# Side-chain replacements in a nanobody against a Deinococcus DUF3006 protein

The target is a DUF3006 domain-containing protein from Deinococcus.

Target sequence: MRDGQERWTVDGIEDGPQGRLARVERGDGLTFDVPLSVLPPGTREGDLLAVQEGPDGVTLHLLPAETHARRVAAQRELDALNGAAPDTEGEITL

Starting nanobody, numbered sequentially: QVQLVESGGGLVQAGGSLRLSCAASGSISSTLYMGWYRQAPGKERELVAAITASGRTTYADSVKGRFTISRDNAKNTVYLQMNSLKPEDTAVYYCNFYRLRLGPGSVDQDDYWGKGTPVTVSS

Structure prediction before any mutation:
């Protein structure tokens, strides 16, 4: 696996005063809000985005295969926690 | 330091066309997104169309097939071609440039808005 390609995780999407906002998390753990309209169409909570800086600006792409793989891994963790601690509500994979 | 200059609004008959322009004065090479919003009296501002640095476009459902957004990167200018105009398109149209600068452990965001250009579509 090649390091150095930046990815964001979409941690949440919420209503704000100027419309919907997405909270995104960088690989270094920094989180920030962006207008949902600047993200690729169809972006949902839990999606991964590839981030590329270019001479004309920042571009964002959805990573559907990687997002799916991450969702499967997270569901396996949740199932294991529910089996061991039935009232556990969170998952801890990151 | 960055100023947005909008033009092309005005009065037009239903079924007609207008082309809006929005030019950024000054250098703005890290633009993530350029877009057009509109606000009719008594309504919330809504997204009309947006275009990213890579050229990907997004449109409100109400304008798909009628409006086309484009950009000229060399001029830092975004255009909105509005065809088959309807009275419900009457609004003040605002240009928006969203700039994102990424650094190690930091994100700087700049959100620039034009003053708006009125568009009136008469029946």

All structures and binding effects described here come from computation, not experiment.

## Round 1

The nanobody takes Ser29Phe + Ser30Leu + Gly105Arg + Gln109Lys. The CDR1 serines graze target Pro55 and Gly57, respectively. In CDR3, Gly105 skims target Arg26, Asp28 and Leu30, and Gln109 hydrogen-bonds to the backbone of target Asp33.

The predicted loss is large, and the complex has no reliable structure. Placing a new arginine near target Arg26 may contribute.

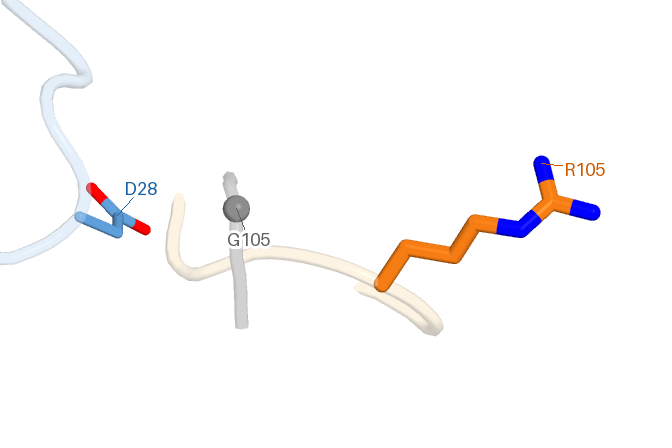
Gly105Arg overlaid on the parent near target Asp28, with the old residue gray, the new one orange and the target blue. These views use one predicted model apiece and draw its polar contacts as dashes; the text goes by what most predictions agree on, which may be fewer bonds.

## Round 2

Next comes Leu102Asp + Asp110Tyr, both in CDR3. Leu102 lies against target Trp8, Arg26 and Glu53, while Asp110 has no lasting partner.

The variant scores far below the parent and cannot be placed with confidence. Aspartate plausibly sacrifices hydrophobic contact while bringing negative charge toward target Glu53.

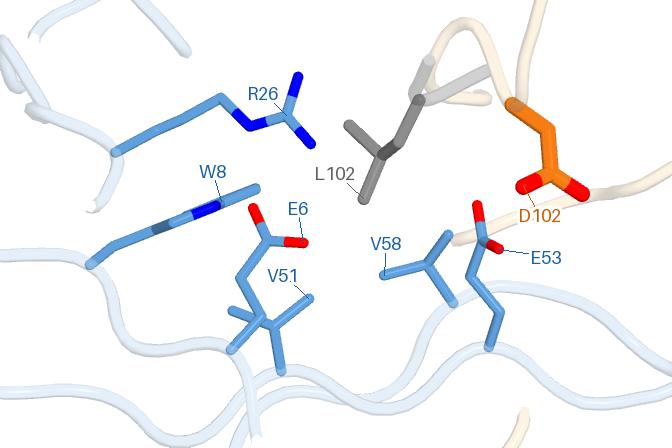
Leu102Asp overlaid among target Trp8, Arg26 and Glu53.

## Round 3

Ser30Asp + Ser106Trp alters a light CDR1 contact with target Gly57 and a CDR3 residue whose backbone hydrogen-bonds to target Arg26.

By the model, binding is much less likely. The geometry is unresolved, though a bulky indole could disturb the turn that presents this backbone.

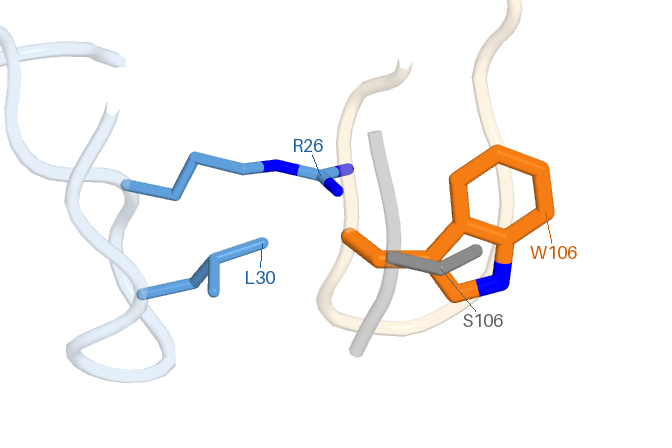
Ser106Trp overlaid beside target Arg26 and Leu30.

## Round 4

Leu32Ser + Leu100Ile changes two hydrophobic contacts. Leu32 in CDR1 nestles among target Val38, Val58 and Leu60, and Leu100 in CDR3 meets target Trp8.

The pair is computed to be strongly unfavorable, with no trustworthy complex. Serine probably covers that nonpolar patch poorly, although the isoleucine may share the blame.

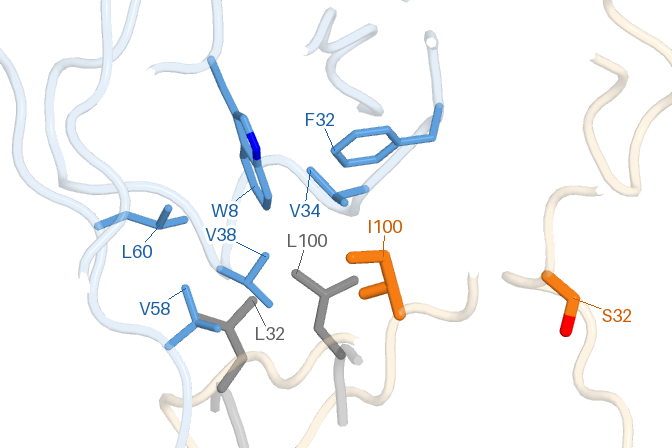
Leu32Ser + Leu100Ile with target Trp8, Val38, Val58 and Leu60.

## Round 5

In Ser29Ala + Gly103Asp, the outgoing serine brushes target Pro55, and the CDR3 glycine offers a backbone hydrogen bond to target Arg26.

A large predicted loss follows, and the binding mode is uncertain. The loop may need backbone angles that glycine reaches more easily than aspartate.

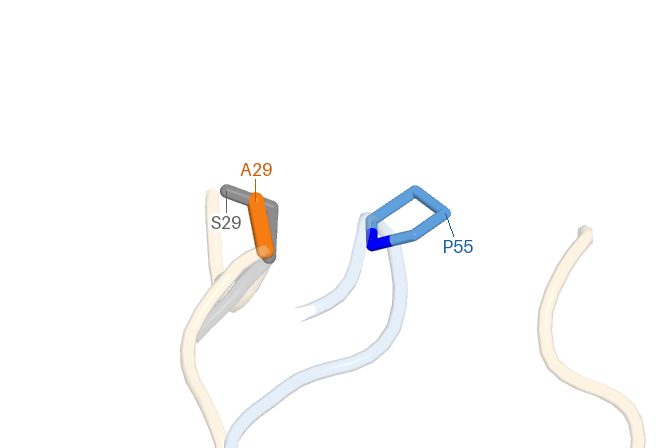
Ser29Ala overlaid near target Pro55.

## Round 6

The replacements are Thr31Asn + Val107Trp. Thr31 in CDR1 skirts target Asp56, Gly57 and Val58, while Val107 in CDR3 rests on target Arg26, Leu30 and Phe32.

This scores far below the starting nanobody, which is still the parent. No dependable arrangement emerges; tryptophan may be too large for the valine's space.

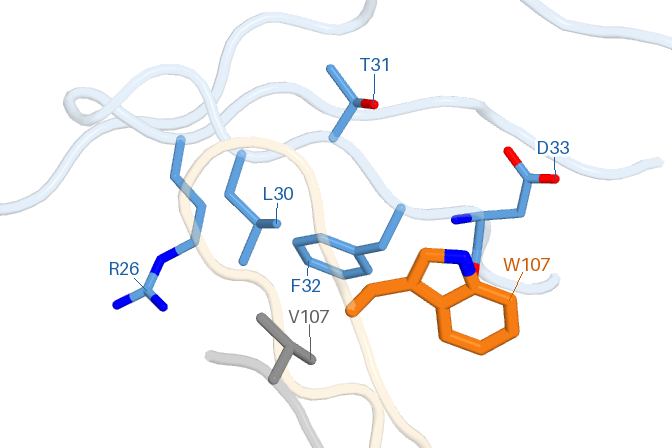
Val107Trp overlaid against target Arg26, Leu30 and Phe32.

## Round 7

Ser30Arg + Thr31Met + Tyr33Ala + Thr52Val spans CDR1 and CDR2. Ser30 and Thr31 sit loosely by the target's Gly57 loop. Tyr33 hydrogen-bonds to target Ser37 and leans on Val38, and Thr52 has no stable contact.

The result is a predicted gain, and this becomes the parent. Ala33 and Val52 both meet target Val38, and binder Leu100 picks up target Phe32. Arg30 only grazes the target, and Met31 has no steady partner. A more nonpolar setting for target Val38 may outweigh the lost hydrogen bond, but no replacement is tested alone.

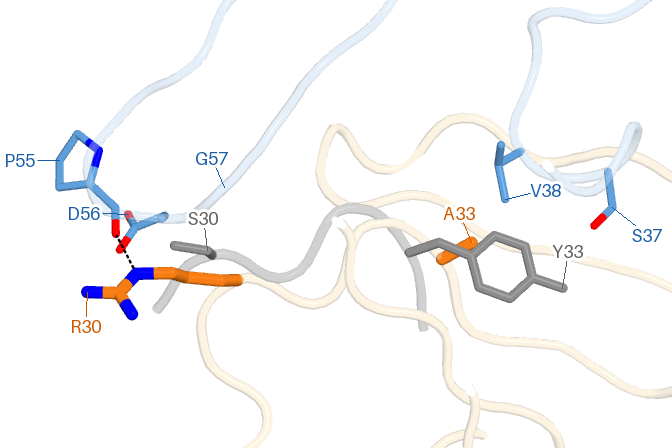
Ser30Arg + Tyr33Ala with target Ser37, Val38 and Gly57.

## Round 8

Ser54Asn + Ser106Gly replaces a CDR2 serine lying against target Thr59 and the CDR3 serine whose backbone engages target Arg26.

The variant is less likely to bind, by the model, and its placement is unclear. Glycine could make the same backbone bond, so a looser loop or a poorly fitting asparagine may be responsible.

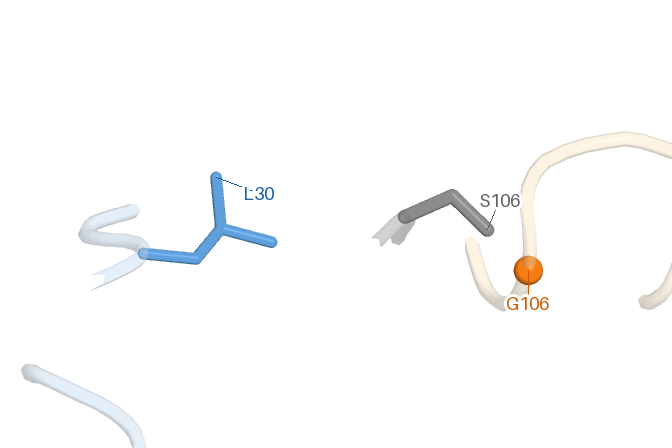
Ser106Gly overlaid near target Leu30.

## Round 9

Thr57Leu + Pro104Tyr changes a CDR2 and a CDR3 residue, neither in persistent contact with the target.

The computed effect is very unfavorable, leaving no credible complex. Contacts do not explain it, though proline may help shape the loop facing target Arg26.

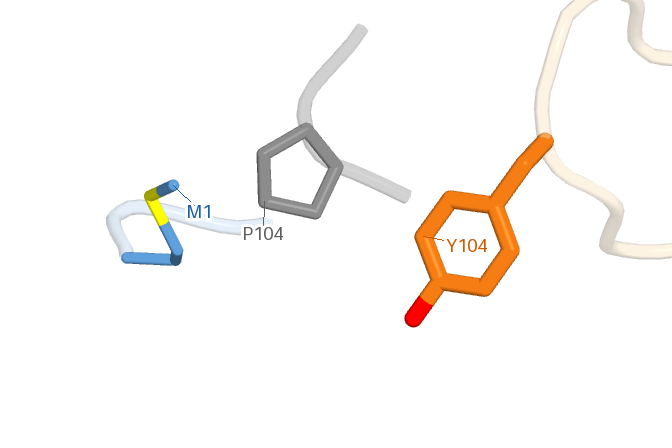
Pro104Tyr overlaid near target Met1.

## Round 10

Leu100Ser + Asp108Gly trims two CDR3 side chains. Leu100 touches target Trp8 and Phe32, whereas Asp108 has no regular partner.

This scores above the parent and is carried forward. Ser100 keeps target Trp8 and hydrogen-bonds to Arg26. Binder Arg30 gains a salt bridge to target Glu6 and contact with Val58, but approaches the like-charged Arg26. Binder Leu32 loses target Val38, and binder Leu102 loses target Trp8 and Arg26. The benefit may come from the interface resettling as a whole.

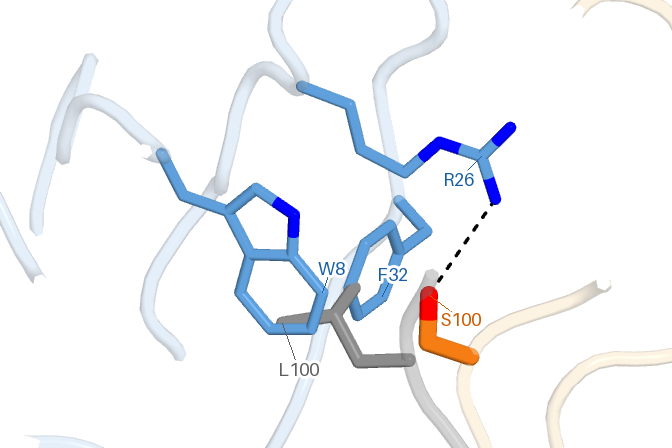
Leu100Ser with target Trp8, Arg26 and Phe32, the earlier binder overlaid on the variant.

## Round 11

Arg30Pro + Asp110Ser follows. In this parent, Arg30 forms salt bridges with target Glu6 and Glu53 and touches Val58, while Asp110 lies against target Phe32.

There is a large predicted loss and no well-defined complex. Proline cannot pair with the glutamates and restricts the CDR1 backbone, either of which could matter.

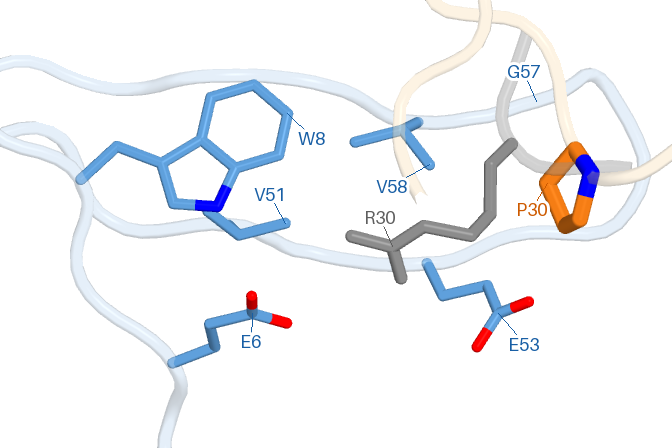
Arg30Pro with target Glu6, Glu53 and Val58.

## Round 12

Ser100Val + Arg101His alters CDR3 neighbors. Ser100 contacts target Trp8 and hydrogen-bonds to Arg26; Arg101 rests on target Leu30 and bonds to Arg26 through its own backbone.

The pair is computed to be favorable and gives the next parent. Val100 spans target Trp8 and Val58, and His101 retains the backbone bond. Binder Leu32 regains target Val38, and binder Tyr98 adds target Val34 and a hydrogen bond to the Asp33 backbone. Binder Arg30 loses its salt bridges but also leaves target Arg26. Better nonpolar packing and less repulsion are plausible reasons.

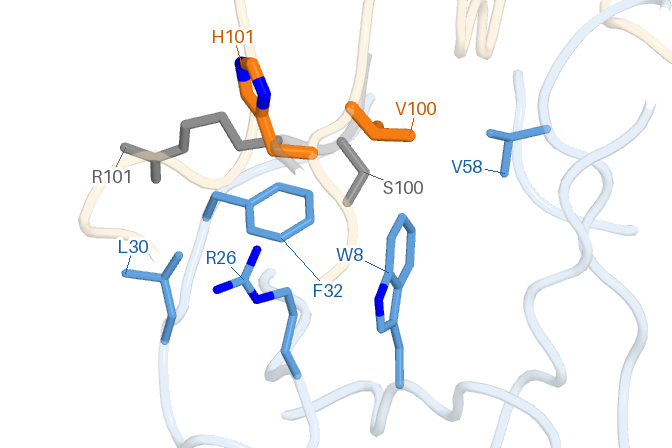
Ser100Val + Arg101His with target Trp8, Arg26, Leu30 and Val58.

## Round 13

Now comes Val52Ala + Val100Leu + Val107Pro + Gln109Leu. Val52 covers target Val38, Val100 meets target Trp8 and Val58, Val107 skims target Arg26 and Leu30, and Gln109 lies on target Phe32.

The model makes binding far less likely. Ala52 loses its contact, and Leu100 trades target Val58 for Phe32. Pro107 reaches target Leu30 and Leu109 reaches target Pro35, but binder Arg45 and Arg56 shed contacts. Poorer coverage of the target's valines may outweigh the additions.

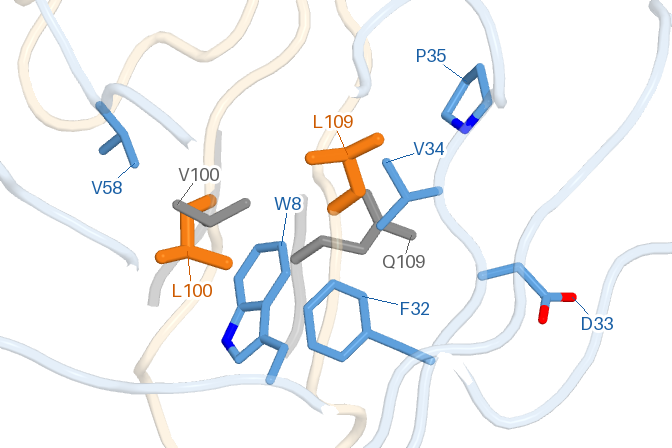
Val100Leu + Gln109Leu with target Trp8, Phe32, Pro35 and Val58.

## Round 14

Ser54Thr + Thr58Gly + Leu102Asp + Gly105Ala involves CDR2 and CDR3. Ser54 brushes target Thr59, Thr58 meets target Ser37, and Leu102 touches target Val51 and Glu53. The Gly105 backbone hydrogen-bonds to target Arg26.

The variant scores far below the parent, without a convincing orientation. As in round 2, aspartate near target Glu53 is a suspect, though again it does not come alone.

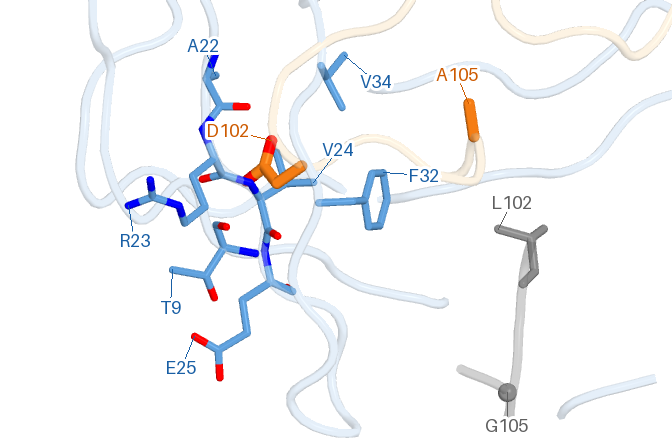
Leu102Asp + Gly105Ala overlaid on the parent, with target Arg23, Val24, Glu25 and Phe32.

## Round 15

Ala33Trp + Leu102Gln enlarges the alanine facing target Val38 and puts a polar group where leucine meets target Val51 and Glu53.

This is computed to be highly unfavorable, and the new contacts cannot be assigned. Crowding by tryptophan and loss of leucine's hydrophobic surface are both possible.

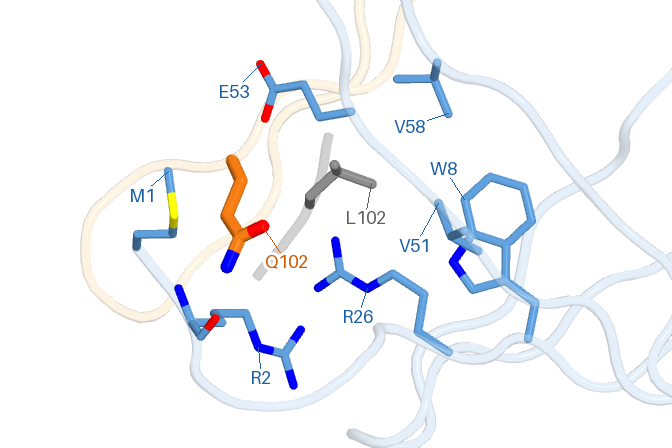
Leu102Gln overlaid near target Trp8, Val51 and Glu53.

## Round 16

Arg30Asn + Arg56Val removes two arginines. Arg30 lies along target Glu53 and Val58. Arg56 in CDR2 hydrogen-bonds to the backbone of target Ser37, Val38 and Leu39 and rests against Pro41.

The predicted loss is large. Both shorter side chains make only glancing contact, and a new hydrogen bond from binder Thr58 to the target Ser37 backbone apparently cannot compensate.

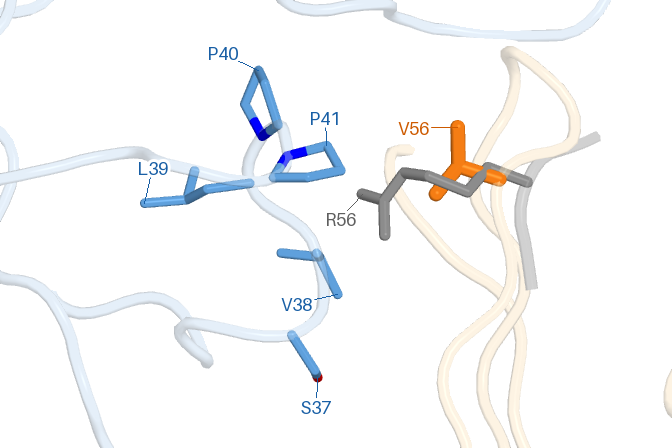
Arg56Val beside target Ser37 through Pro41.

## Round 17

In Ala50Pro + Tyr98Leu, the CDR2 alanine only just reaches target Val38. The CDR3 tyrosine covers target Val34 and Pro35 and hydrogen-bonds to the Asp33 backbone.

This design is more likely to bind, by the model, and takes over as parent. Pro50 settles against target Val38, Leu98 keeps target Val34, and framework Leu47 gains target Pro35. A closer hydrophobic fit may repay the lost hydrogen bond.

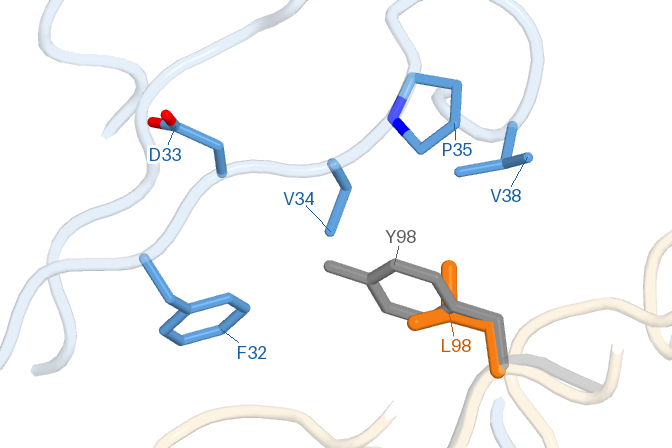
Tyr98Leu with target Asp33, Val34 and Pro35.

## Round 18

Arg56Asp + Pro104Ile reverses the charge of the residue bonded to the target backbone at Ser37 through Leu39, and replaces a proline grazing target Arg26 and Asp28.

The variant scores about level with the parent, which is retained. Asp56 disengages, while Ile104 meets target Asp28. Binder Leu102 gains target Glu6, and the backbones of binder Gly103 and Gly105 bond to target Glu6 and Asp28, respectively. These additions may offset losing Arg56, or that arginine may matter less than its contacts suggest.

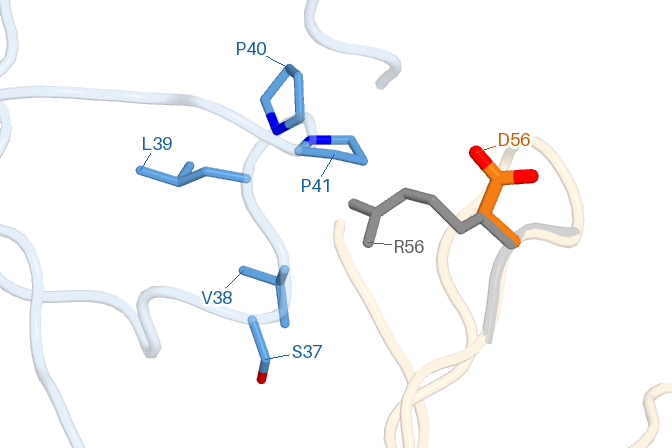
Arg56Asp beside target Ser37 through Pro41.

## The resulting design

The best design comes from round 17 and scores far above the start. It carries Ser30Arg + Thr31Met + Tyr33Ala + Ala50Pro + Thr52Val + Tyr98Leu + Leu100Val + Arg101His + Asp108Gly.

Final sequence: QVQLVESGGGLVQAGGSLRLSCAASGSISRMLAMGWYRQAPGKERELVAPIVASGRTTYADSVKGRFTISRDNAKNTVYLQMNSLKPEDTAVYYCNFLRVHLGPGSVGQDDYWGKGTPVTVSS

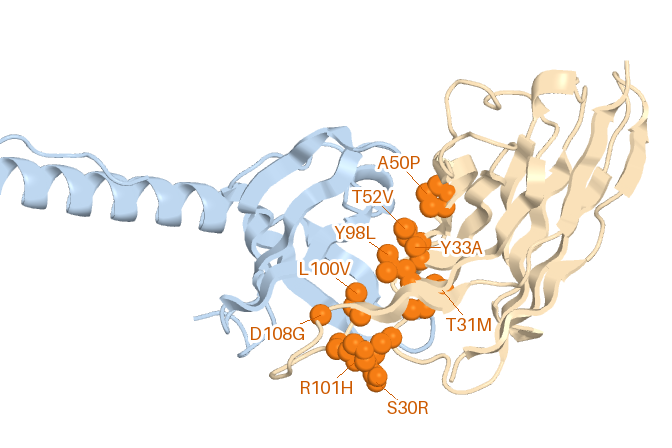
The whole final complex, with the target pale blue, the binder pale orange and side chains that differ from the start as orange spheres.

## What this target wants

The predictions favor compact nonpolar side chains over the target's Val34, Pro35, Val38 and Leu60, supplied by binder Leu32, Ala33, Leu47, Pro50, Val52 and Leu98. They also favor valine at binder position 100 against target Trp8 and Val58, leucine at 102, and arginine's long reach at 30.

Polar recognition relies largely on backbone: binder His101, Gly103 and Gly105 present theirs to target Arg26, while binder Arg56, Arg71 and Gln109 bond to the target's. Arg56 appears replaceable, at least alongside Pro104Ile.

The predictions argue against polar residues at binder positions 32 and 102, tryptophan at 33, 106 or 107, and replacing the glycines at 103 and 105. Every round combines replacements, so these single-position preferences remain inferences.